Mutations at the interface between an antibody Fv and a peptidylprolyl isomerase

The starting design was an antibody Fv that sat against a peptidylprolyl isomerase mainly through CDR-H1 and CDR-H2. All structures and outcomes described here were computed, and none was tested experimentally.

Target sequence: MGVEKEVIQAGTGPKPVPGQNVTVHCTGYGKNGDLSQKFWSTKDPGQQPFTFKIGQGQVIKGWDEGVLGMQLGEVARLRCTPDYAYGAGGFPAWGIQPNSALVFEIEVLRAQ

Starting design: VH: QVQLQESGPGLVKPSETLSLTCTVSGFSLGGYFLHWVRQAPGKGLEWLGVIHSQGNKHYNTPFTSRLTISVDTSKNQFSLKLSSVTAADTAVYYCARAEGSPMDHWGQGTLVTVSS VL: EIVLTQSPDFQSVTPKEKVTITCRASQSVKNYLHWYQQKPDQSPKLLIKHASTLESGIPSRFSGSGSGTDFTLTINSLEAEDAATYYCQQSDHFPFTFGQGTKLEIK

Here is the predicted structure of the unmutated complex.
Amino acid sequence: MGVEKEVIQAGTGPKPVPGQNVTVHCTGYGKNGDLSQKFWSTKDPGQQPFTFKIGQGQVIKGWDEGVLGMQLGEVARLRCTPDYAYGAGGFPAWGIQPNSALVFEIEVLRAQ
Amino acid sequence: QVQLQESGPGLVKPSETLSLTCTVSGFSLGGYFLHWVRQAPGKGLEWLGVIHSQGNKHYNTPFTSRLTISVDTSKNQFSLKLSSVTAADTAVYYCARAEGSPMDHWGQGTLVTVSS
Amino acid sequence: EIVLTQSPDFQSVTPKEKVTITCRASQSVKNYLHWYQQKPDQSPKLLIKHASTLESGIPSRFSGSGSGTDFTLTINSLEAEDAATYYCQQSDHFPFTFGQGTKLEIK
């Protein structure tokens, strides 16, 4: 599986269905190959929660597949293989080397 | 077929906000980063910032107080707003796609003139 | 901020000759250095990525070399359609920066 989920805080109710708009907070980890080191967060100054239509390729594969398994209010860590994250290209300026695994801590705020 | 198309007003008055949209098609947004680059007439290329379809972004330092880059994935649209413009902001504005770092597809560009 | 300095700024060249353009970075950018071609009134076009990898669809007369701080774009047998301005660009550090450009004209 290209994404593995570890629940941090349980949510309630049904999981999102493909095509719904899901709003999340997210913190991304994996800077310089260190899965404990943050490279970005929606909670950083000047950032905001992010909304996307789930299951439709609008986000990396790790989110599209991992967030489908998450209930409203759930907080989870999604460990993504490189091809489910930024892939062979990475993003060196954020400290994400080619073929890097990433971890995203995601909180589901809304699903409509 | 990968396409990127910039659109917006070609003329903006000084002190107002420059607002552009980049509409994209032919690729899955989640695999790519979107850059904004501008070029003043007769000058070189100036990088403005980058955004991923998940909203993570970074602005070129001189623009951090005036620039907003955003994405609406449901419309396949990326937006740029630059507030408090002056004649120095007159340029051709490009959006460009990157898988990782190199910008492999560029829009045709749109000229924005800042003039009274 | 990483400054990229290209040489020369301008060169008038004869068809079928070899052309070399250099790009010097103010600090190491590893291999995260890319080359673009821009013809008059057109958008930039990616030629070389990651210092030496030819982008799909680009003629093999174009090549790139170098790493760290010193990079070279080579056109081995110049054609008339290669008259353009060439830019290097680094993506190792924010902000991304471009060289000042090298304009090639045909004699």

Numbering is sequential along each chain. Binder residues are prefixed VH or VL, and unprefixed residues belong to the target. VH Q54 reached into a hydrophobic pocket lined by F50, V59, I60 and W63, hydrogen-bonding to the I60 backbone. VH F33 lay against Y86, F91 and W94, and VH N56 against W40 and W94. VL Y32, VL F94 and VL F96 covered the stretch from F91 to W94. Each variant was built on and compared with the baseline, the best design up to that point.

Predicted affinity after VH Q54->E was greatly improved, and this variant became the baseline. The glutamate gave up F50 but kept V59, I60, W63 and the backbone hydrogen bond, while VH H52 gained a hydrogen bond to Y86. A carboxylate is a stronger acceptor than an amide of similar size, which may suit the polar backbone within this pocket.

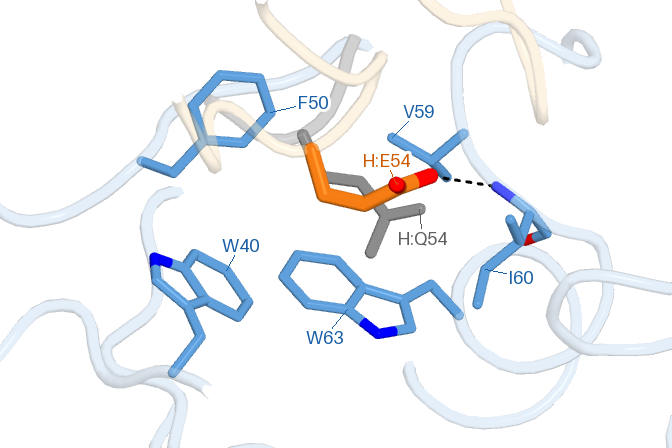
VH Q54->E beside F50, V59, I60 and W63, with the old side chain gray, the new one orange and target residues blue. Throughout, dashed lines are the polar contacts of just the one model drawn; a bond that most other predictions lack is treated as absent in the text.

VH G30->S + VH F33->Y + VH E54->D + VH N56->S was predicted to render the Fv a far weaker binder. The complex could not be modelled with confidence, so no contacts were available to explain the loss.

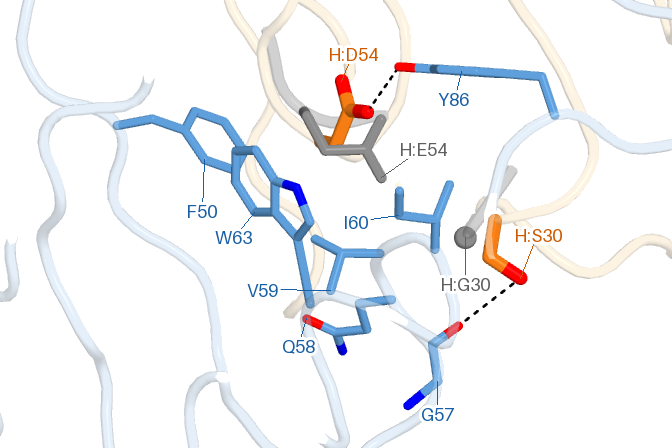
VH E54->D and VH G30->S, with G57, I60, W63 and Y86.

The computed effect of VH F33->M + VH S101->W + VL F94->K on binding was strongly negative. No reliable binding geometry emerged. Two rings that had rested on F91 and W94 were removed and bulk was added near P92, and any of these changes could have been responsible.

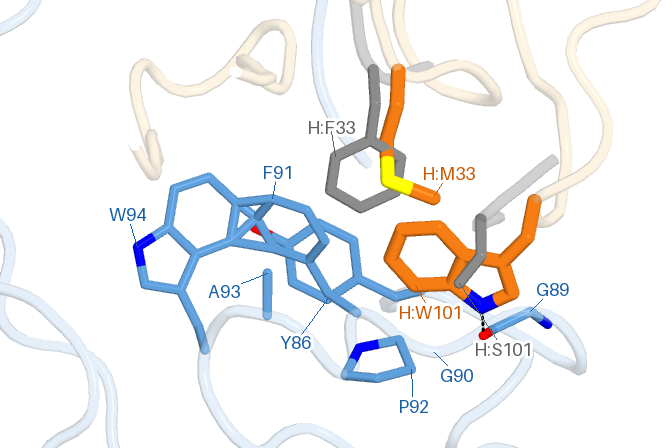
VH F33->M and VH S101->W, with Y86, F91, P92 and W94.

Introducing VH N56->Q + VH A98->G + VL D92->L gave no appreciable shift in predicted binding, and the baseline stood. The longer amide met W40 and W94 as before. VH position 98 still had no stable target contact, and VL position 92 still only grazed P92 and A93.

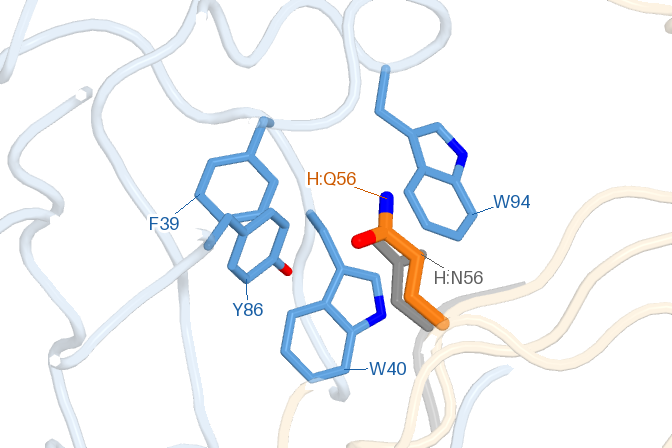
VH N56->Q beside F39, W40, Y86 and W94.

The variant bearing VH F33->Y + VH E54->M + VH N56->I + VH K57->T was expected to engage the target far less tightly than the baseline. Methionine added contacts with F50 and F104 but lost the hydrogen bond to I60. VH positions 33 and 56 kept their partners, and VH T57 hydrogen-bonded to Q47. Extra hydrophobic contact may be a poor substitute for a buried hydrogen bond, although the methionine was not tested alone.

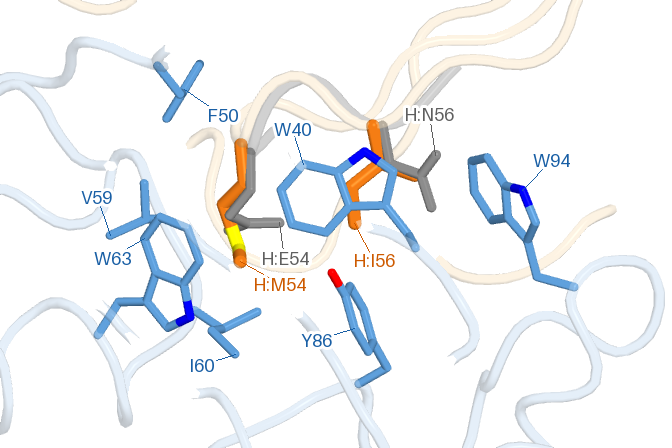
VH E54->M and VH N56->I, with W40, F50, I60, W63 and W94.

Modelled affinity after VH K57->R was essentially unchanged, and the baseline was retained. Both side chains are long and positively charged, and both merely brushed Q47 and W94.

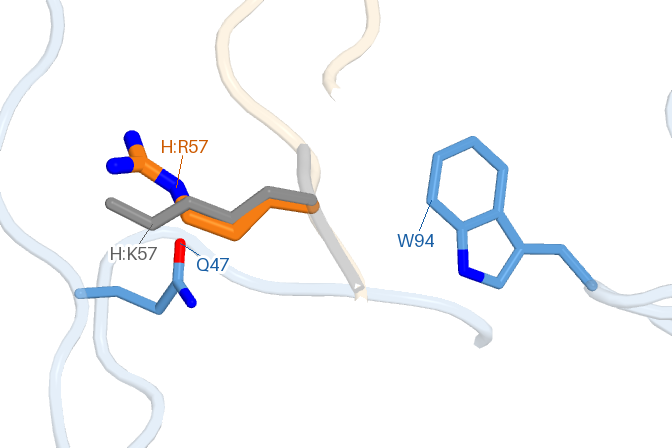
VH K57->R beside Q47 and W94.

VH F33->Y alone made the Fv a much weaker binder in the prediction. The ring kept F91 and W94 but lost Y86. Tyrosine had retained Y86 in an earlier combination that also fared badly, so that contact may not be the whole explanation. The added hydroxyl may simply be costly to bury among aromatic rings.

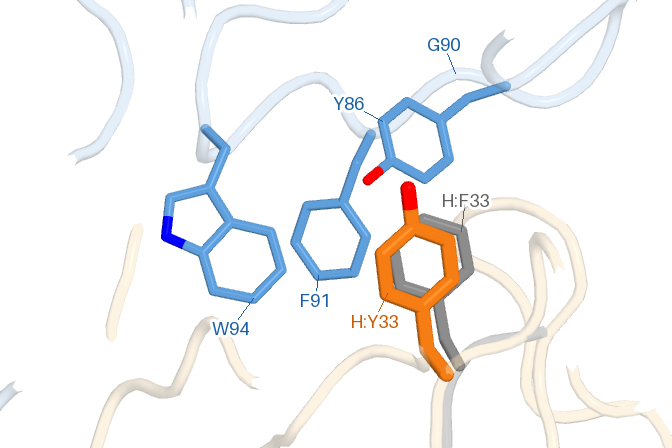
VH F33->Y beside Y86, G90, F91 and W94.

The predicted effect of VH H52->N + VH E54->Q + VH N56->R + VL D92->L on binding was negative. The contacts did not show why: VH N52 and VH Q54 both hydrogen-bonded to Y86, the bond to I60 survived, and VH R56 reached the F39 backbone. Undoing the earlier change to glutamate was the likeliest cause.

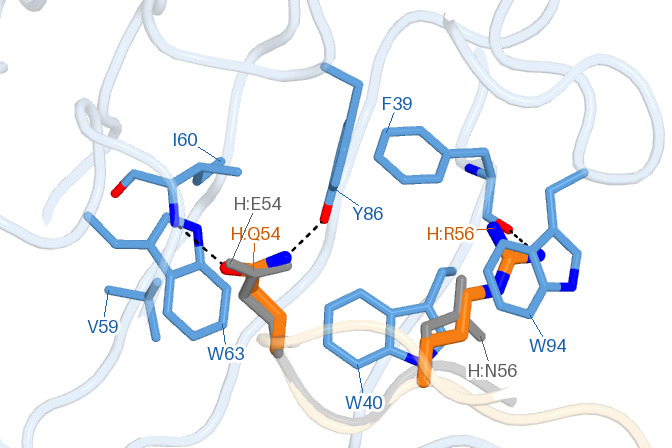
VH E54->Q and VH N56->R, with F39, W40, I60 and Y86.

Introducing VH H52->N + VH K57->R + VL D92->L brought an improvement in computed binding, and all three mutations entered the baseline. Asparagine kept the hydrogen bond to Y86 and the contact with W94, but no longer pressed against Y86. The other two residues remained peripheral. Elsewhere, VH H35 met F91, and VH L29 engaged G57 and Q58. The smaller asparagine may have let the loops settle closer, but its contribution was not isolated.

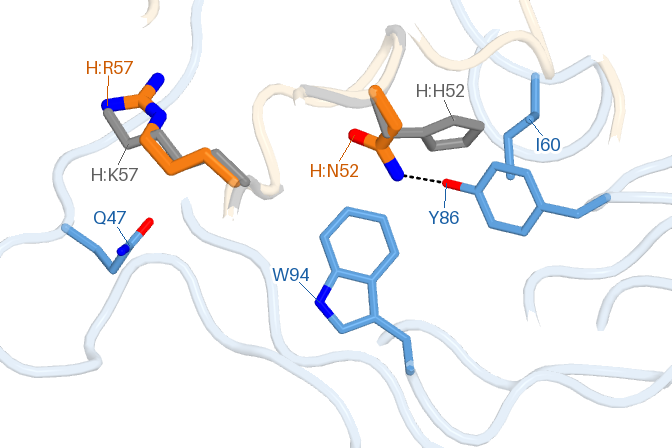
VH H52->N and VH K57->R, with Q47, I60, Y86 and W94.

The Fv bearing VH S28->H + VH N56->R + VL S91->N was predicted to bind about as tightly as the baseline and was not carried forward. Histidine and arginine added hydrogen bonds to the backbones of Q56 and F39, respectively, while VL N91 only skirted A93. These gains may have been offset, as VH H35 left F91 and VH T73 lost a hydrogen bond to Q58.

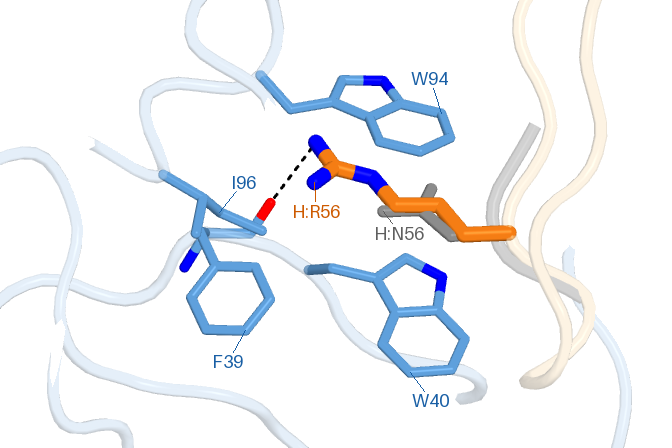
VH N56->R beside F39, W40, W94 and I96.

Computed affinity after VH G31->W + VH E54->T + VH N56->F + VL Y32->T was sharply reduced. VH T54 touched F50 and W63 but lacked the glutamate's hydrogen bonds to I60 and Y86, probably because it was too short. VL T32 lost hold of P92. New contacts from the tryptophan to Y86 and G87, and from the phenylalanine to Q47, did not compensate.

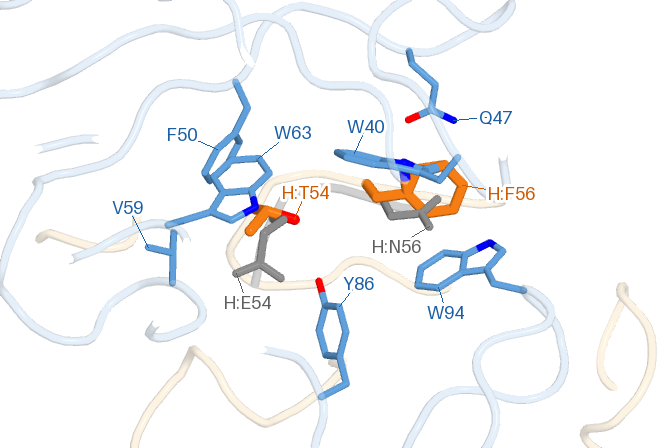
VH E54->T and VH N56->F, with W40, F50, W63 and W94.

VH N52->F + VH E54->M + VH R57->K + VH H58->F was expected to leave the Fv far less able to bind. VH F52 and VH M54 made nonpolar contacts, but neither side chain could hydrogen-bond to Y86, and the bond to I60 also disappeared. The other two positions stayed marginal, which suggested that burying unpaired polar groups on the target was the main cost.

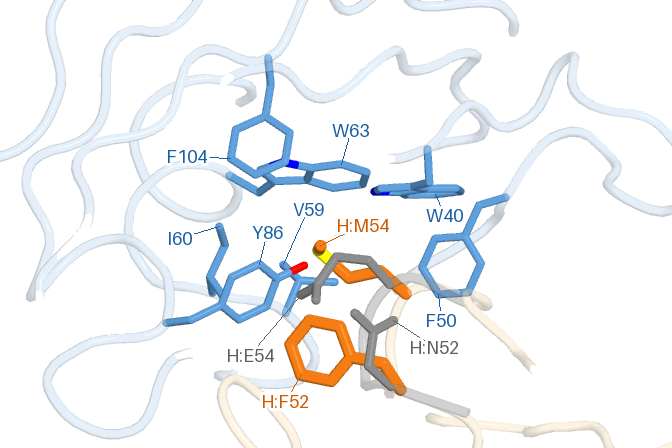
VH E54->M and VH N52->F, with F50, I60, W63 and Y86.

The modelled effect of VL Y32->S on binding was roughly neutral, leaving the baseline in place. Serine gave up the ring's contact with P92 and made no lasting replacement, implying that this contact contributed little.

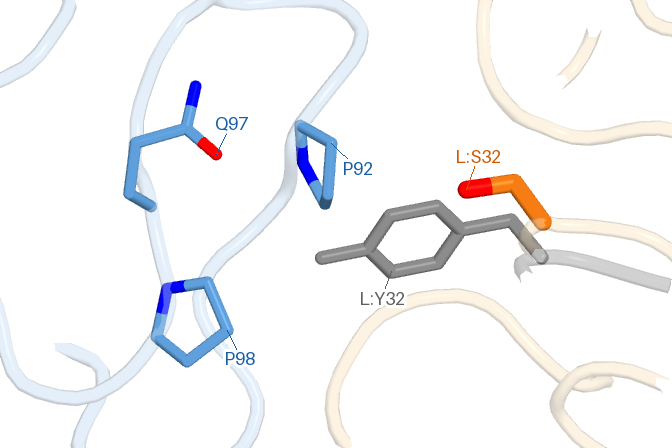
VL Y32->S beside P92, Q97 and P98.

Introducing VH G30->R + VH N56->M + VH A98->G + VL Y32->W produced a gain in predicted binding, and this variant became the baseline. Where glycine had made a backbone hydrogen bond with G57, arginine lay along G57, V59 and K61. It bonded to the V59 backbone and formed a salt bridge with D64, which may have outweighed repulsion from K61. The flexible, nonpolar methionine added F39 and Y86 to the existing W40 and W94 contacts, and tryptophan spanned P92 and P98. VH G98 had no stable target contact. No single mutation could be credited.

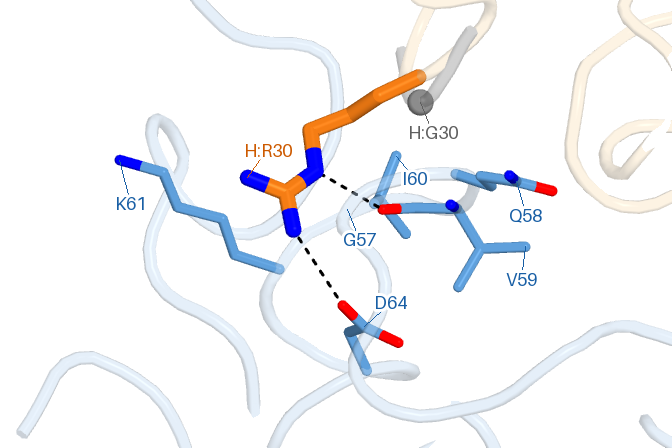
VH G30->R beside G57, V59, K61 and D64.

The variant carrying VH S53->Y + VH R57->Q + VL S91->F was computed to engage the target less tightly than the baseline. VH R57 had by now acquired a contact with Q48 and a hydrogen bond from its backbone to Q47, and glutamine lost both. Neither new ring made more than glancing contact, so they apparently added bulk for little return.

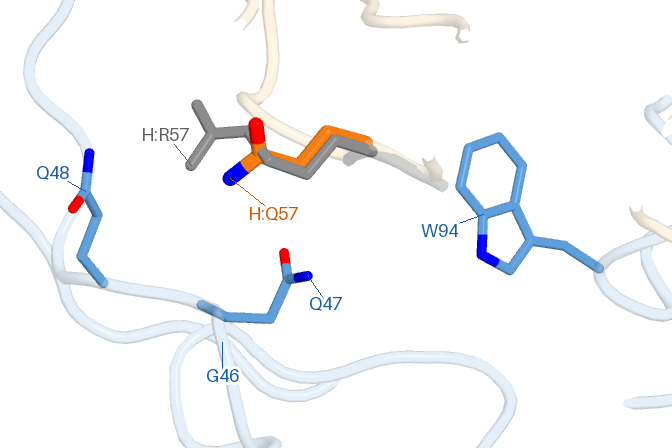
VH R57->Q beside G46, Q47, Q48 and W94.

Expected affinity after VH E54->D + VH M56->T + VH R57->T was greatly reduced. Aspartate kept the charge but, being one methylene shorter, apparently could not reach its partners, and the hydrogen bonds to I60 and Y86 were lost. VH T56 also surrendered F39 and Y86, which may have contributed, whereas VH T57 remained bonded to Q47.

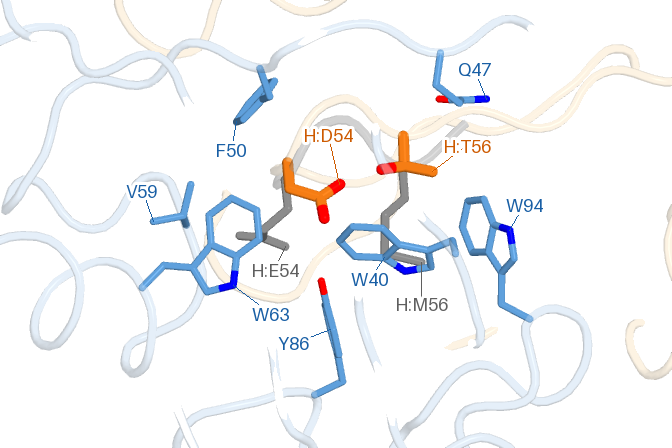
VH E54->D and VH M56->T, with W40, W63, Y86 and W94.

VL F94->L was predicted to leave the Fv about equally able to bind, and the baseline was kept. Leucine held A93 and W94 but not F91, and some neighbouring contacts lapsed. A smaller hydrophobic side chain therefore seemed sufficient here.

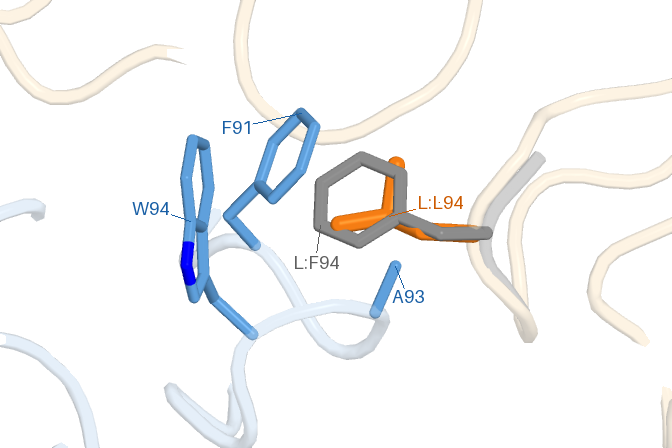
VL F94->L beside F91, A93 and W94.

The computed effect of VH F33->M + VH H35->I + VL F94->L on binding was strongly negative. VH M33 retained F91 but lost Y86 and W94, and VH I35 lost the histidine's contact with F91. Because the leucine had been tolerated alone, the damage probably came from one or both VH mutations.

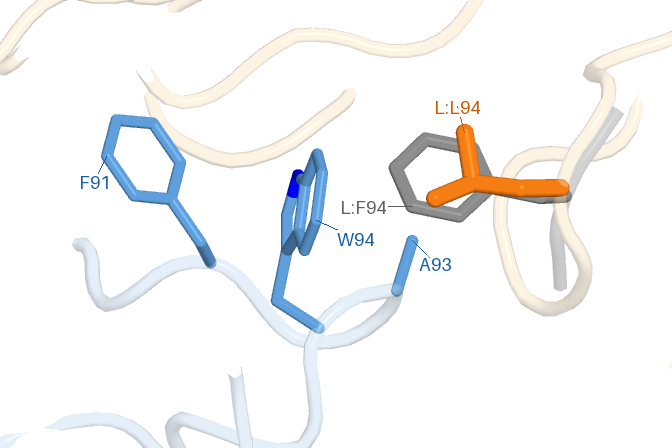
VL F94->L in the combined variant, with F91, A93 and W94.

The best design overall carried VH G30->R + VH H52->N + VH Q54->E + VH N56->M + VH K57->R + VH A98->G + VL Y32->W + VL D92->L. Its interface was modelled with confidence, and it was predicted to bind far better than the starting design.

Final design: VH: QVQLQESGPGLVKPSETLSLTCTVSGFSLRGYFLHWVRQAPGKGLEWLGVINSEGMRHYNTPFTSRLTISVDTSKNQFSLKLSSVTAADTAVYYCARGEGSPMDHWGQGTLVTVSS VL: EIVLTQSPDFQSVTPKEKVTITCRASQSVKNWLHWYQQKPDQSPKLLIKHASTLESGIPSRFSGSGSGTDFTLTINSLEAEDAATYYCQQSLHFPFTFGQGTKLEIK

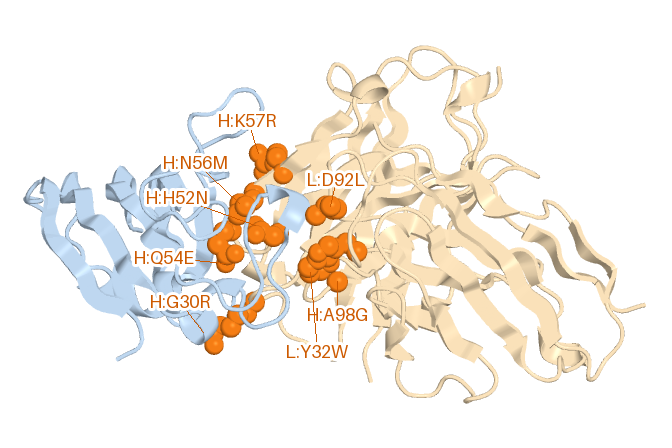
The final complex, with the target pale blue, the binder pale orange and side chains that differ from the start as orange spheres.

The predictions favored an interface built on two main positions. At VH 54 they favored glutamate, long enough to lie against V59 and W63 while hydrogen-bonding to the I60 backbone and Y86. At VH 33 they favored phenylalanine, set against Y86, F91 and W94. Support for the surrounding positions came from combinations: a small polar residue at VH 52 to bond with Y86, methionine at VH 56 among the target's aromatic rings, and arginine at VH 30 reaching D64. The light chain was more forgiving, accepting serine or tryptophan at VL 32 and leucine at VL 94. The predictions argued against glutamine at VH 54 and tyrosine at VH 33. They also disfavored every combination that shortened the glutamate, made it nonpolar or removed the VH 33 ring, even when contacts were gained elsewhere.